The target is a PTS EIIA type-2 domain-containing protein from Alloiococcus otitis. Its site combines a helical face with neighbouring loops, presenting hydrophobic side chains bordered by polar and charged ones.

Target sequence: MADFKDLYRKDLILTSQANSKEAVLEEVAAILEDKDLVTSDFAAEIVKRESSYPTGLDLSVVNPDSPNVAIPHTEADYCKGQAIVYVKLDQEVTFHNMIKPEEDLAVKYLFMIINNQGGDQTNVLSDLMAFFTQPGNIDRLEELGDEEAVYQFLSGNN

Starting minibinder, 66 residues: QADDLSEEEVEEYLEAAARAVRKVEKNFEENGGGSEEDRRRARKIVTFVIRVMTTFFPDFVARRRQ

Computed backbone of the complex, before any changes:
Amino acid sequence: MADFKDLYRKDLILTSQANSKEAVLEEVAAILEDKDLVTSDFAAEIVKRESSYPTGLDLSVVNPDSPNVAIPHTEADYCKGQAIVYVKLDQEVTFHNMIKPEEDLAVKYLFMIINNQGGDQTNVLSDLMAFFTQPGNIDRLEELGDEEAVYQFLSGNN
Amino acid sequence: QADDLSEEEVEEYLEAAARAVRKVEKNFEENGGGSEEDRRRARKIVTFVIRVMTTFFPDFVARRRQ
């Protein structure tokens, strides 16, 4: 069984100055295409999917002061590998709440799922939800200002 | 929707949801959840995880039908 922590890559611990969900998704997609991790159609498809099936997660249930996250993803046909892309947004960006799509949600972190293996997607989500709901984990990300430290934390080497 | 899922898809969903819930429960056991407030928060988190998994899984199935 592949451990989801192995899906993090040092070169996919990113920051972004984007001020819209479309802009950050397109920015990350370009990086992924350059690394041959996604097809040329991936950028358009992940933006389209986020519009139709929003992925914002309201973590206030875990900690009232918690920043929120999104988990953008699209079909396996657009992916050429398996990875989780971490993105810290310099400013909060509006996404929509996955379980209440009419609600705007200010998001500070993206965990974009790249998965060319259709059968493992729900296992990755299960592991991410455990991570997001473990008290202290998101707080730890807020404390880390260094990409290497973030990678060591997410990949379980610390 | 759930009514449209194959037996294999239902089994996949149930296993993933159960795994997520067990991990949340384990986290609360390890962090000491003795107070009523702690138990109430744990139940809210479990409910939240189930709602996320329930929303995510039909979205995954919808992609497979394209």

All structures and binding effects described here are computed, not measured. Each round alters the reference, the best design so far, and replacements always refer to the binder.

Round one changes R to Y at position 63, on the second helix, where arginine touches target E75 and the like-charged R49. The variant is predicted to bind about as well, and is not kept. Tyrosine adds contact with Y53 and a hydrogen bond to E45, apparently without net benefit.

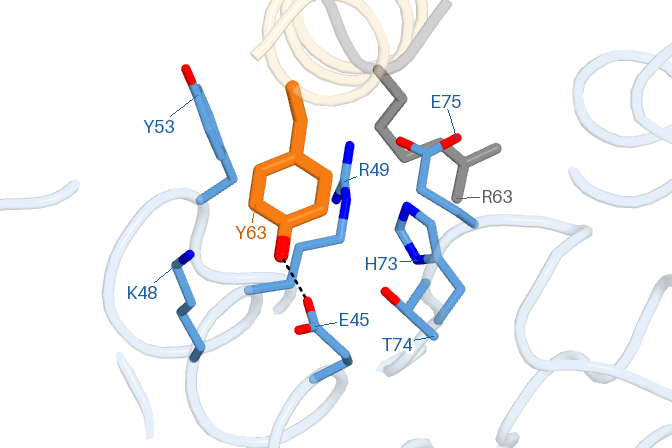
R to Y at position 63 near target E45, R49, Y53 and E75, with the old side chain gray, the new one orange and target residues blue. In every panel, a dashed line is a polar contact in that particular model; the text counts only contacts that most of the models share.

Round two changes A to L at position 2, a loop residue without steady target contact, and F to N at position 60, which lies against target Q121 from the second helix. The result, predicted to be a better binder, becomes the reference. L2 stays free, while N60 hydrogen-bonds to target R49 and H73. A polar group plausibly suits these neighbours, though neither replacement is tested alone.

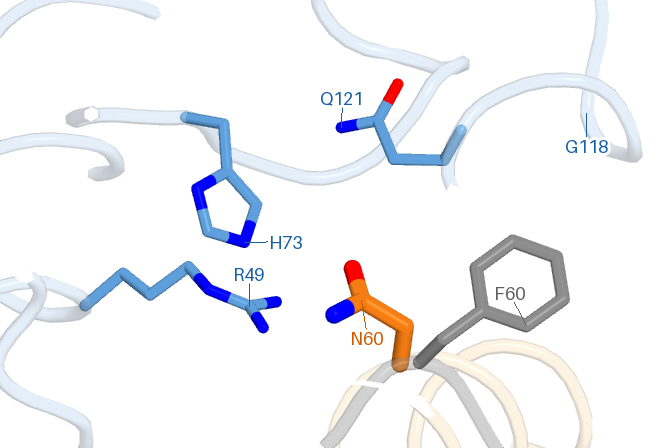
F to N at position 60, with target R49, H73 and Q121.

Round three changes K to R at position 44, grazing target V61 from the second helix, and R to V at position 63, which now touches R49 and Y53 and forms a salt bridge with E75. The pair spares predicted affinity and is not retained. R44 remains peripheral, and V63 keeps the same neighbours. Losing the salt bridge may offset relief from repulsion by R49.

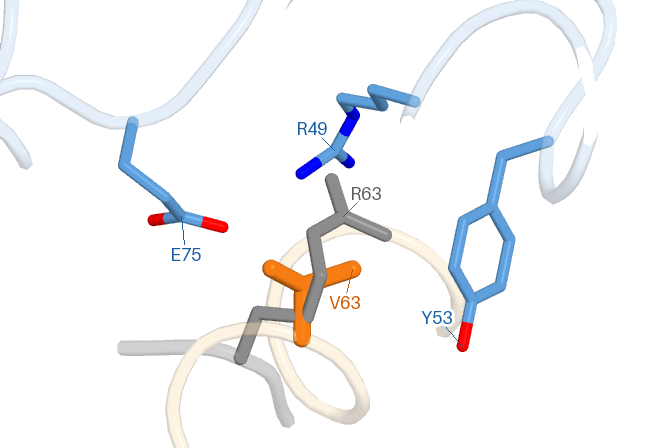
R to V at position 63, with target R49, Y53 and E75.

Round four changes R to E at position 51, on the second helix against target I99, and R to K at position 63, beside R49, Y53 and E75. Binding is expected to stay similar, so the reference stands. E51 still meets I99, suggesting that this contact depends little on charge. K63 touches R49 and E75 without the salt bridge.

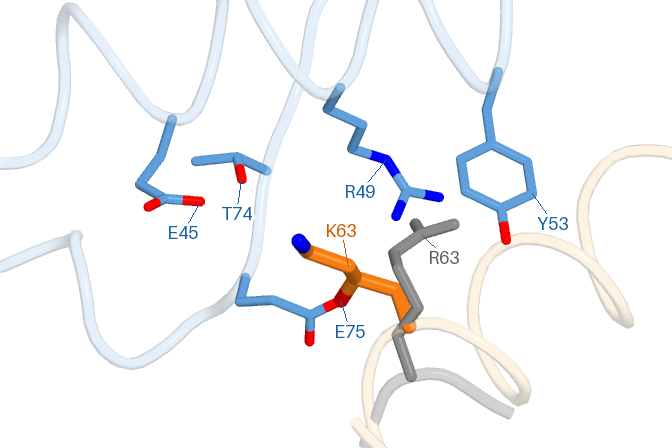
R to K at position 63, with target R49, Y53 and E75.

Round five changes N to Q at position 60, the hydrogen-bond partner of target R49 and H73. This is modelled as a neutral change, and asparagine stays. The longer amide only brushes those residues, so the neutral side chain's hydrogen bonds may be worth little by themselves.

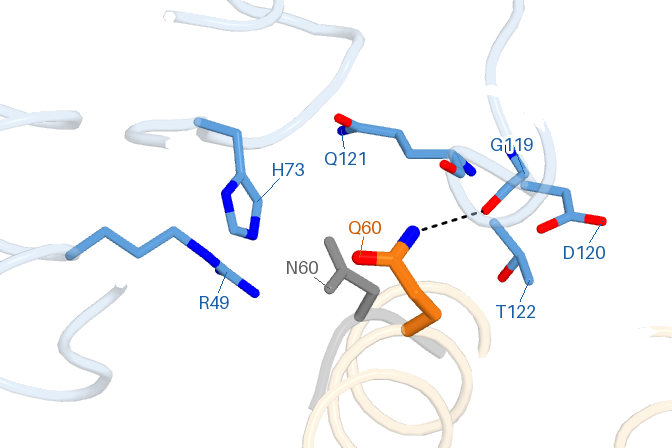
N to Q at position 60, with target R49, H73 and Q121.

Round six changes Y to L at position 13, on the first helix without steady target contact, and R to V at position 63, the partner of target E75. The pair boosts predicted affinity and is carried forward. V63 rests against R49, Y53 and E75, while L13 makes no lasting contact. Since valine brought no gain in round three, L13 may help indirectly, but the contacts do not explain the difference.

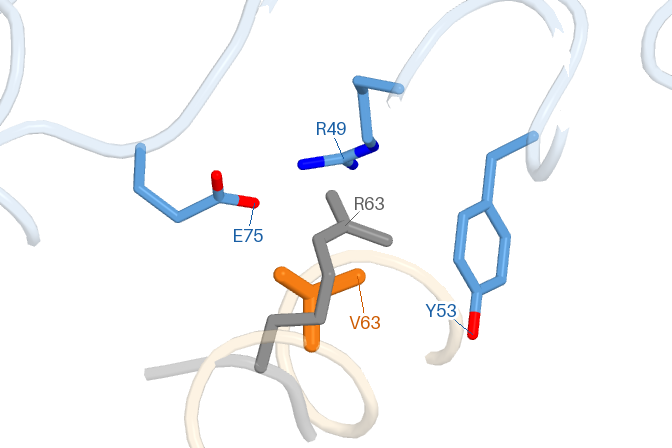
R to V at position 63, beside target R49, Y53 and E75.

Round seven changes N to E at position 60, again facing target R49 and H73. The variant is predicted to bind better and becomes the reference. Glutamate keeps a hydrogen bond to H73 and forms a salt bridge with R49. Glutamine, of similar length, gave no gain in the earlier design, which points to the negative charge.

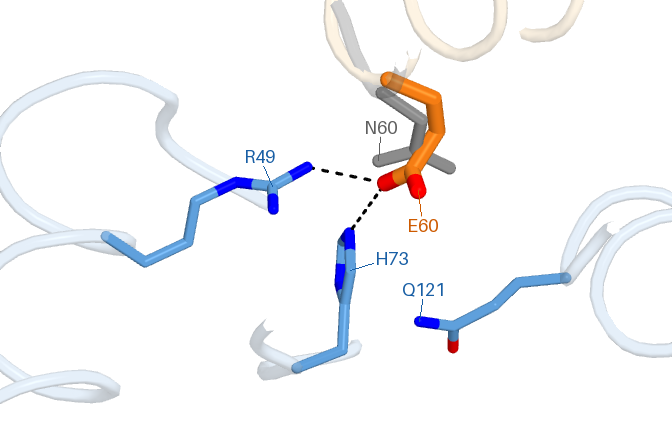
N to E at position 60, with target R49 and H73.

Round eight changes F to S at position 48 and A to M at position 62, both on the second helix. F48 sits among target L59, V61, I99, M129 and T133, whereas A62 skims Y53. The variant is expected to be a far worse binder and is dropped. It cannot be placed reliably on the target, so its contacts are unknown. Small, polar serine may leave the hydrophobic patch unfilled, although methionine could contribute.

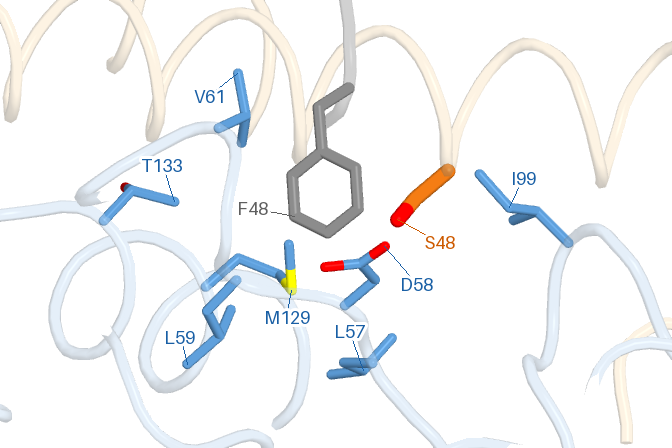
F to S at position 48, overlaid on the earlier design's pose, with target L59, V61, I99, M129 and T133.

Round nine changes F to M at position 28, on the first helix against target P135, and F to L at position 48, in the hydrophobic patch. Modelled affinity is spared, and the reference stands. M28 loses P135, while L48 retains V61 and M129. Binder V24, K44 and V52 gain contacts, perhaps compensating for the smaller side chains.

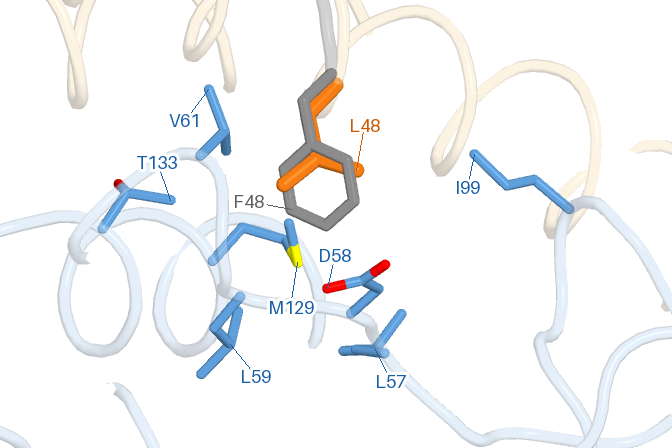
F to L at position 48, with target L59, V61, I99 and M129.

Round ten changes A to Y at position 16, K to N at position 23 and E to D at position 60. On the first helix, A16 touches target T122, and K23 touches A130 and pairs with D127; E60 engages R49 and H73. The variant is expected to bind less well and is discarded. Y16 adds contacts with N123 and S126, but N23 loses the salt bridge, though binder R19 gains one with D127. D60 keeps R49 and loses H73. Shortening these polar side chains may be costly, but the effects cannot be separated.

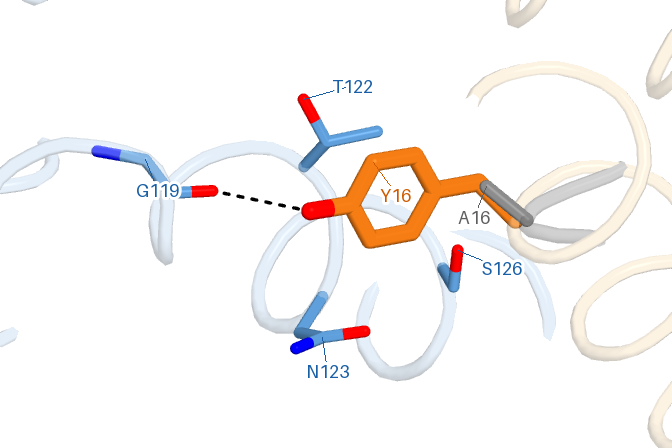
A to Y at position 16, with target T122, N123 and S126.

Round eleven changes F to Y at position 48, amid the target's hydrophobic residues. The change is predicted to be neutral and is not kept. Tyrosine holds V61, I99 and M129 and hydrogen-bonds to the D58 backbone, which may balance its lost contact with L59 and T133.

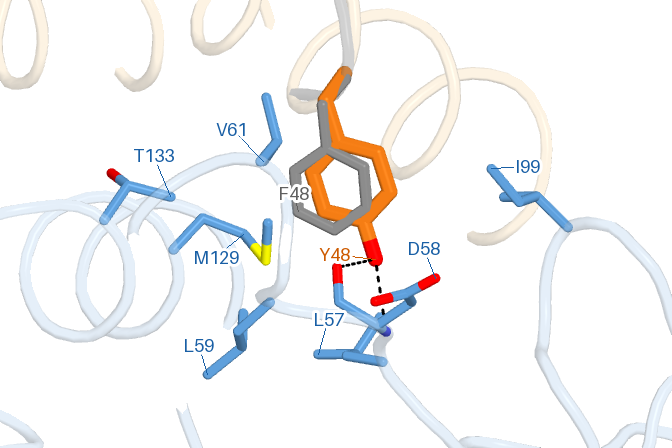
F to Y at position 48, with target D58, V61, I99 and M129.

Round twelve changes Q to W at position 66, the terminal loop residue, in faint contact with target Y53. The replacement compromises predicted affinity and is rejected. Tryptophan finds no steady partner, and so small a contact change explains the decline poorly.

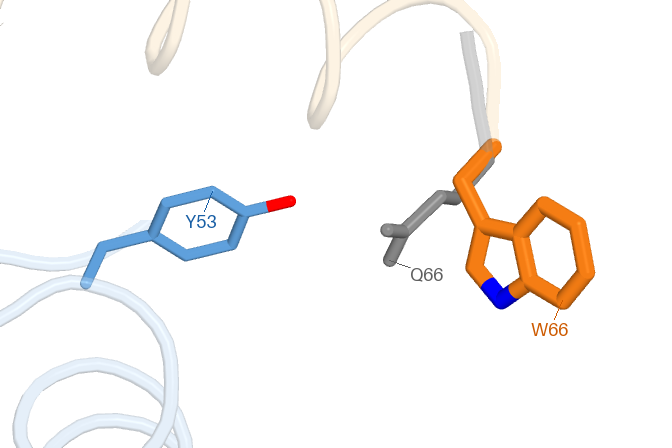
Q to W at position 66, with target Y53.

Round thirteen changes I to L at position 45 and F to I at position 56, both on the second helix. I45 meets target V61, V62 and T133, while F56 meets H73, M98, Q121, T122 and L125. The variant is predicted to bind far less well and is dropped. L45 loses T133, and I56 loses Q121 and T122. Side-chain shape and reach seem to matter beyond hydrophobicity, though either replacement could be responsible.

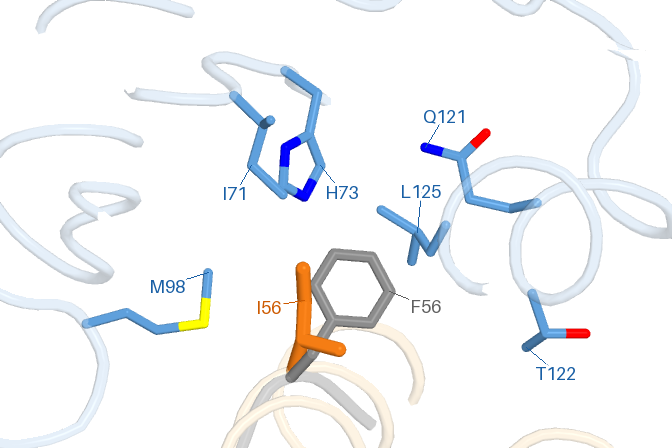
F to I at position 56, with target H73, M98, Q121, T122 and L125.

Round fourteen changes G to A at position 33, a loop residue without steady target contact, K to R at position 44, at the edge of target V61, and M to F at position 53, on the second helix against L125. The result is modelled as a better binder, and all three are kept. A33 and R44 add no contacts, but F53 spans T122, L125 and S126, and binder K23 gains a hydrogen bond to S126. Fuller coverage of the target helix is a plausible cause, though F53 is not tested alone.

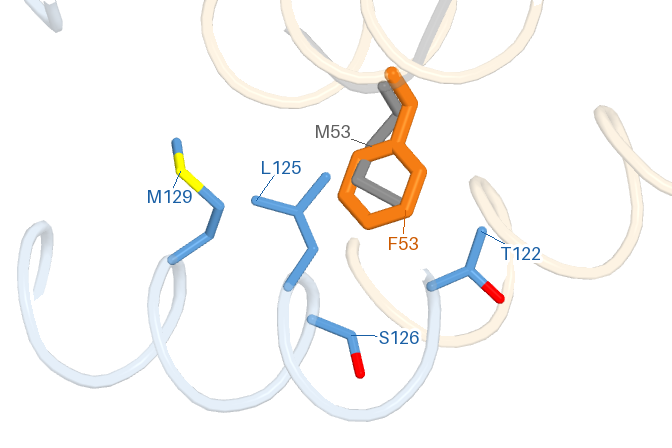
M to F at position 53, with target T122, L125 and S126.

Round fifteen changes E to N at position 12, on the first helix with no lasting target contact, and E to N at position 60, the partner of R49 and H73. The pair severely compromises predicted affinity and is discarded. N12 remains free, while N60 loses both the salt bridge and the hydrogen bond. This agrees with round seven, although the larger effect may also involve position 12.

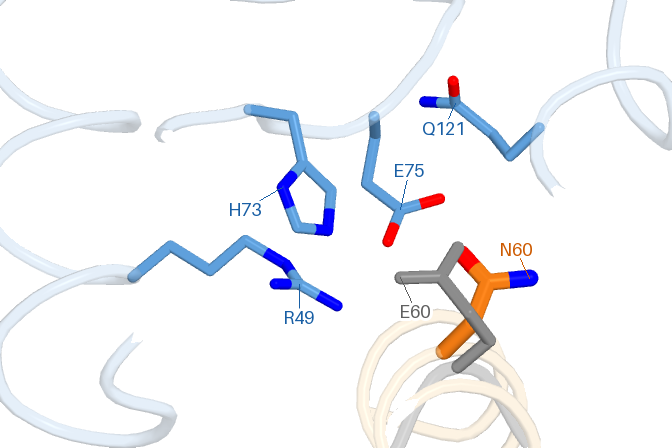
E to N at position 60, with target R49, H73 and Q121.

Round sixteen changes L to E at position 14, a first-helix residue without steady target contact. Binding is expected to remain similar, and leucine stays. Glutamate likewise finds no partner, which probably explains the tolerance.

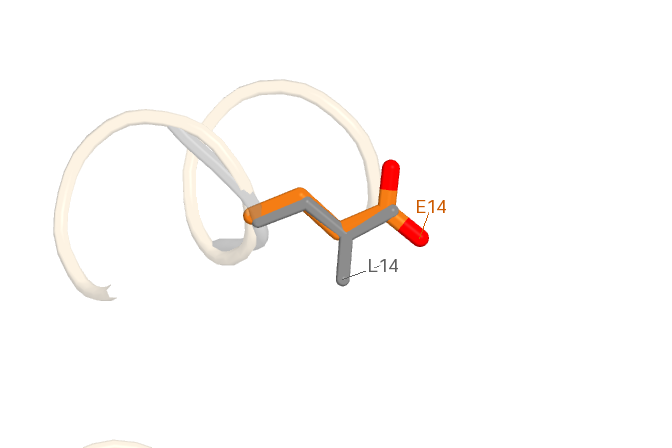
L to E at position 14, with no target residue near enough to draw.

Round seventeen changes F to Y at position 28, against target P135, T to D at position 55, on the second helix against M98 and I99, and E to R at position 60, paired with R49 and H73. The variant is predicted to be a far worse binder and is rejected. Y28 and R60 lose steady contact, while D55 puts a charge against the same hydrophobic neighbours. Repulsion between R60 and target R49 is one likely cause among several.

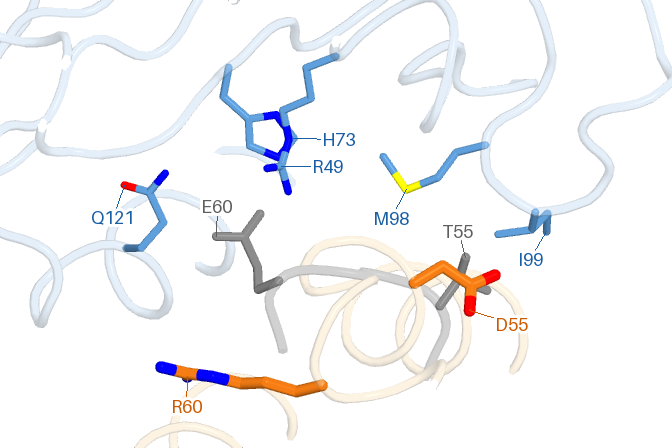
T to D at position 55 and E to R at position 60, with target R49, H73, M98 and I99.

The best design is the reference from round fourteen, carrying L2, L13, A33, R44, F53, E60 and V63. It is predicted to bind far better than the start, with a confidently modelled interface.

Final sequence: QLDDLSEEEVEELLEAAARAVRKVEKNFEENGAGSEEDRRRARRIVTFVIRVFTTFFPDEVAVRRQ

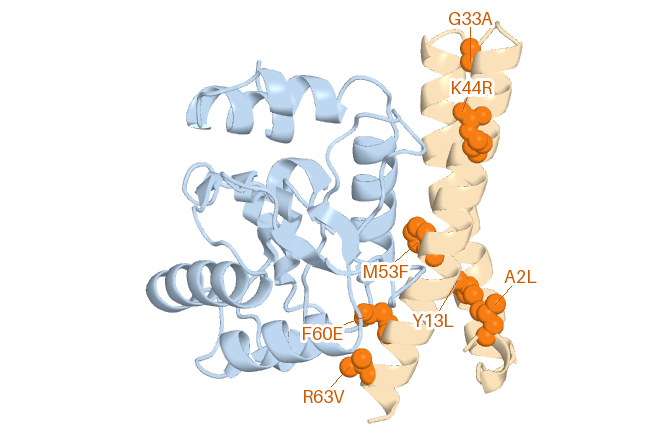
The final complex, with the target pale blue, the binder pale orange and side chains differing from the start as orange spheres.

The predictions favor a largely hydrophobic second helix with polar anchors around it. Binder position 48 suits a sizeable hydrophobic side chain, whether phenylalanine, tyrosine or leucine, against target V61 and M129. The favored design flanks it with I45 and places aromatic rings at 53 and 56 around target L125. The clearest preference is glutamate at 60, reaching target R49 and H73. On the first helix, K23 supplies a long, positive side chain for target S126 and D127, while position 63, on the second, tolerates varied chemistry. The predictions discourage tryptophan at 66 and, on evidence from combined replacements, serine at 48, aspartate at 55, simultaneous reshaping of 45 and 56, and shortening, neutralizing or reversing the charged side chain at 60.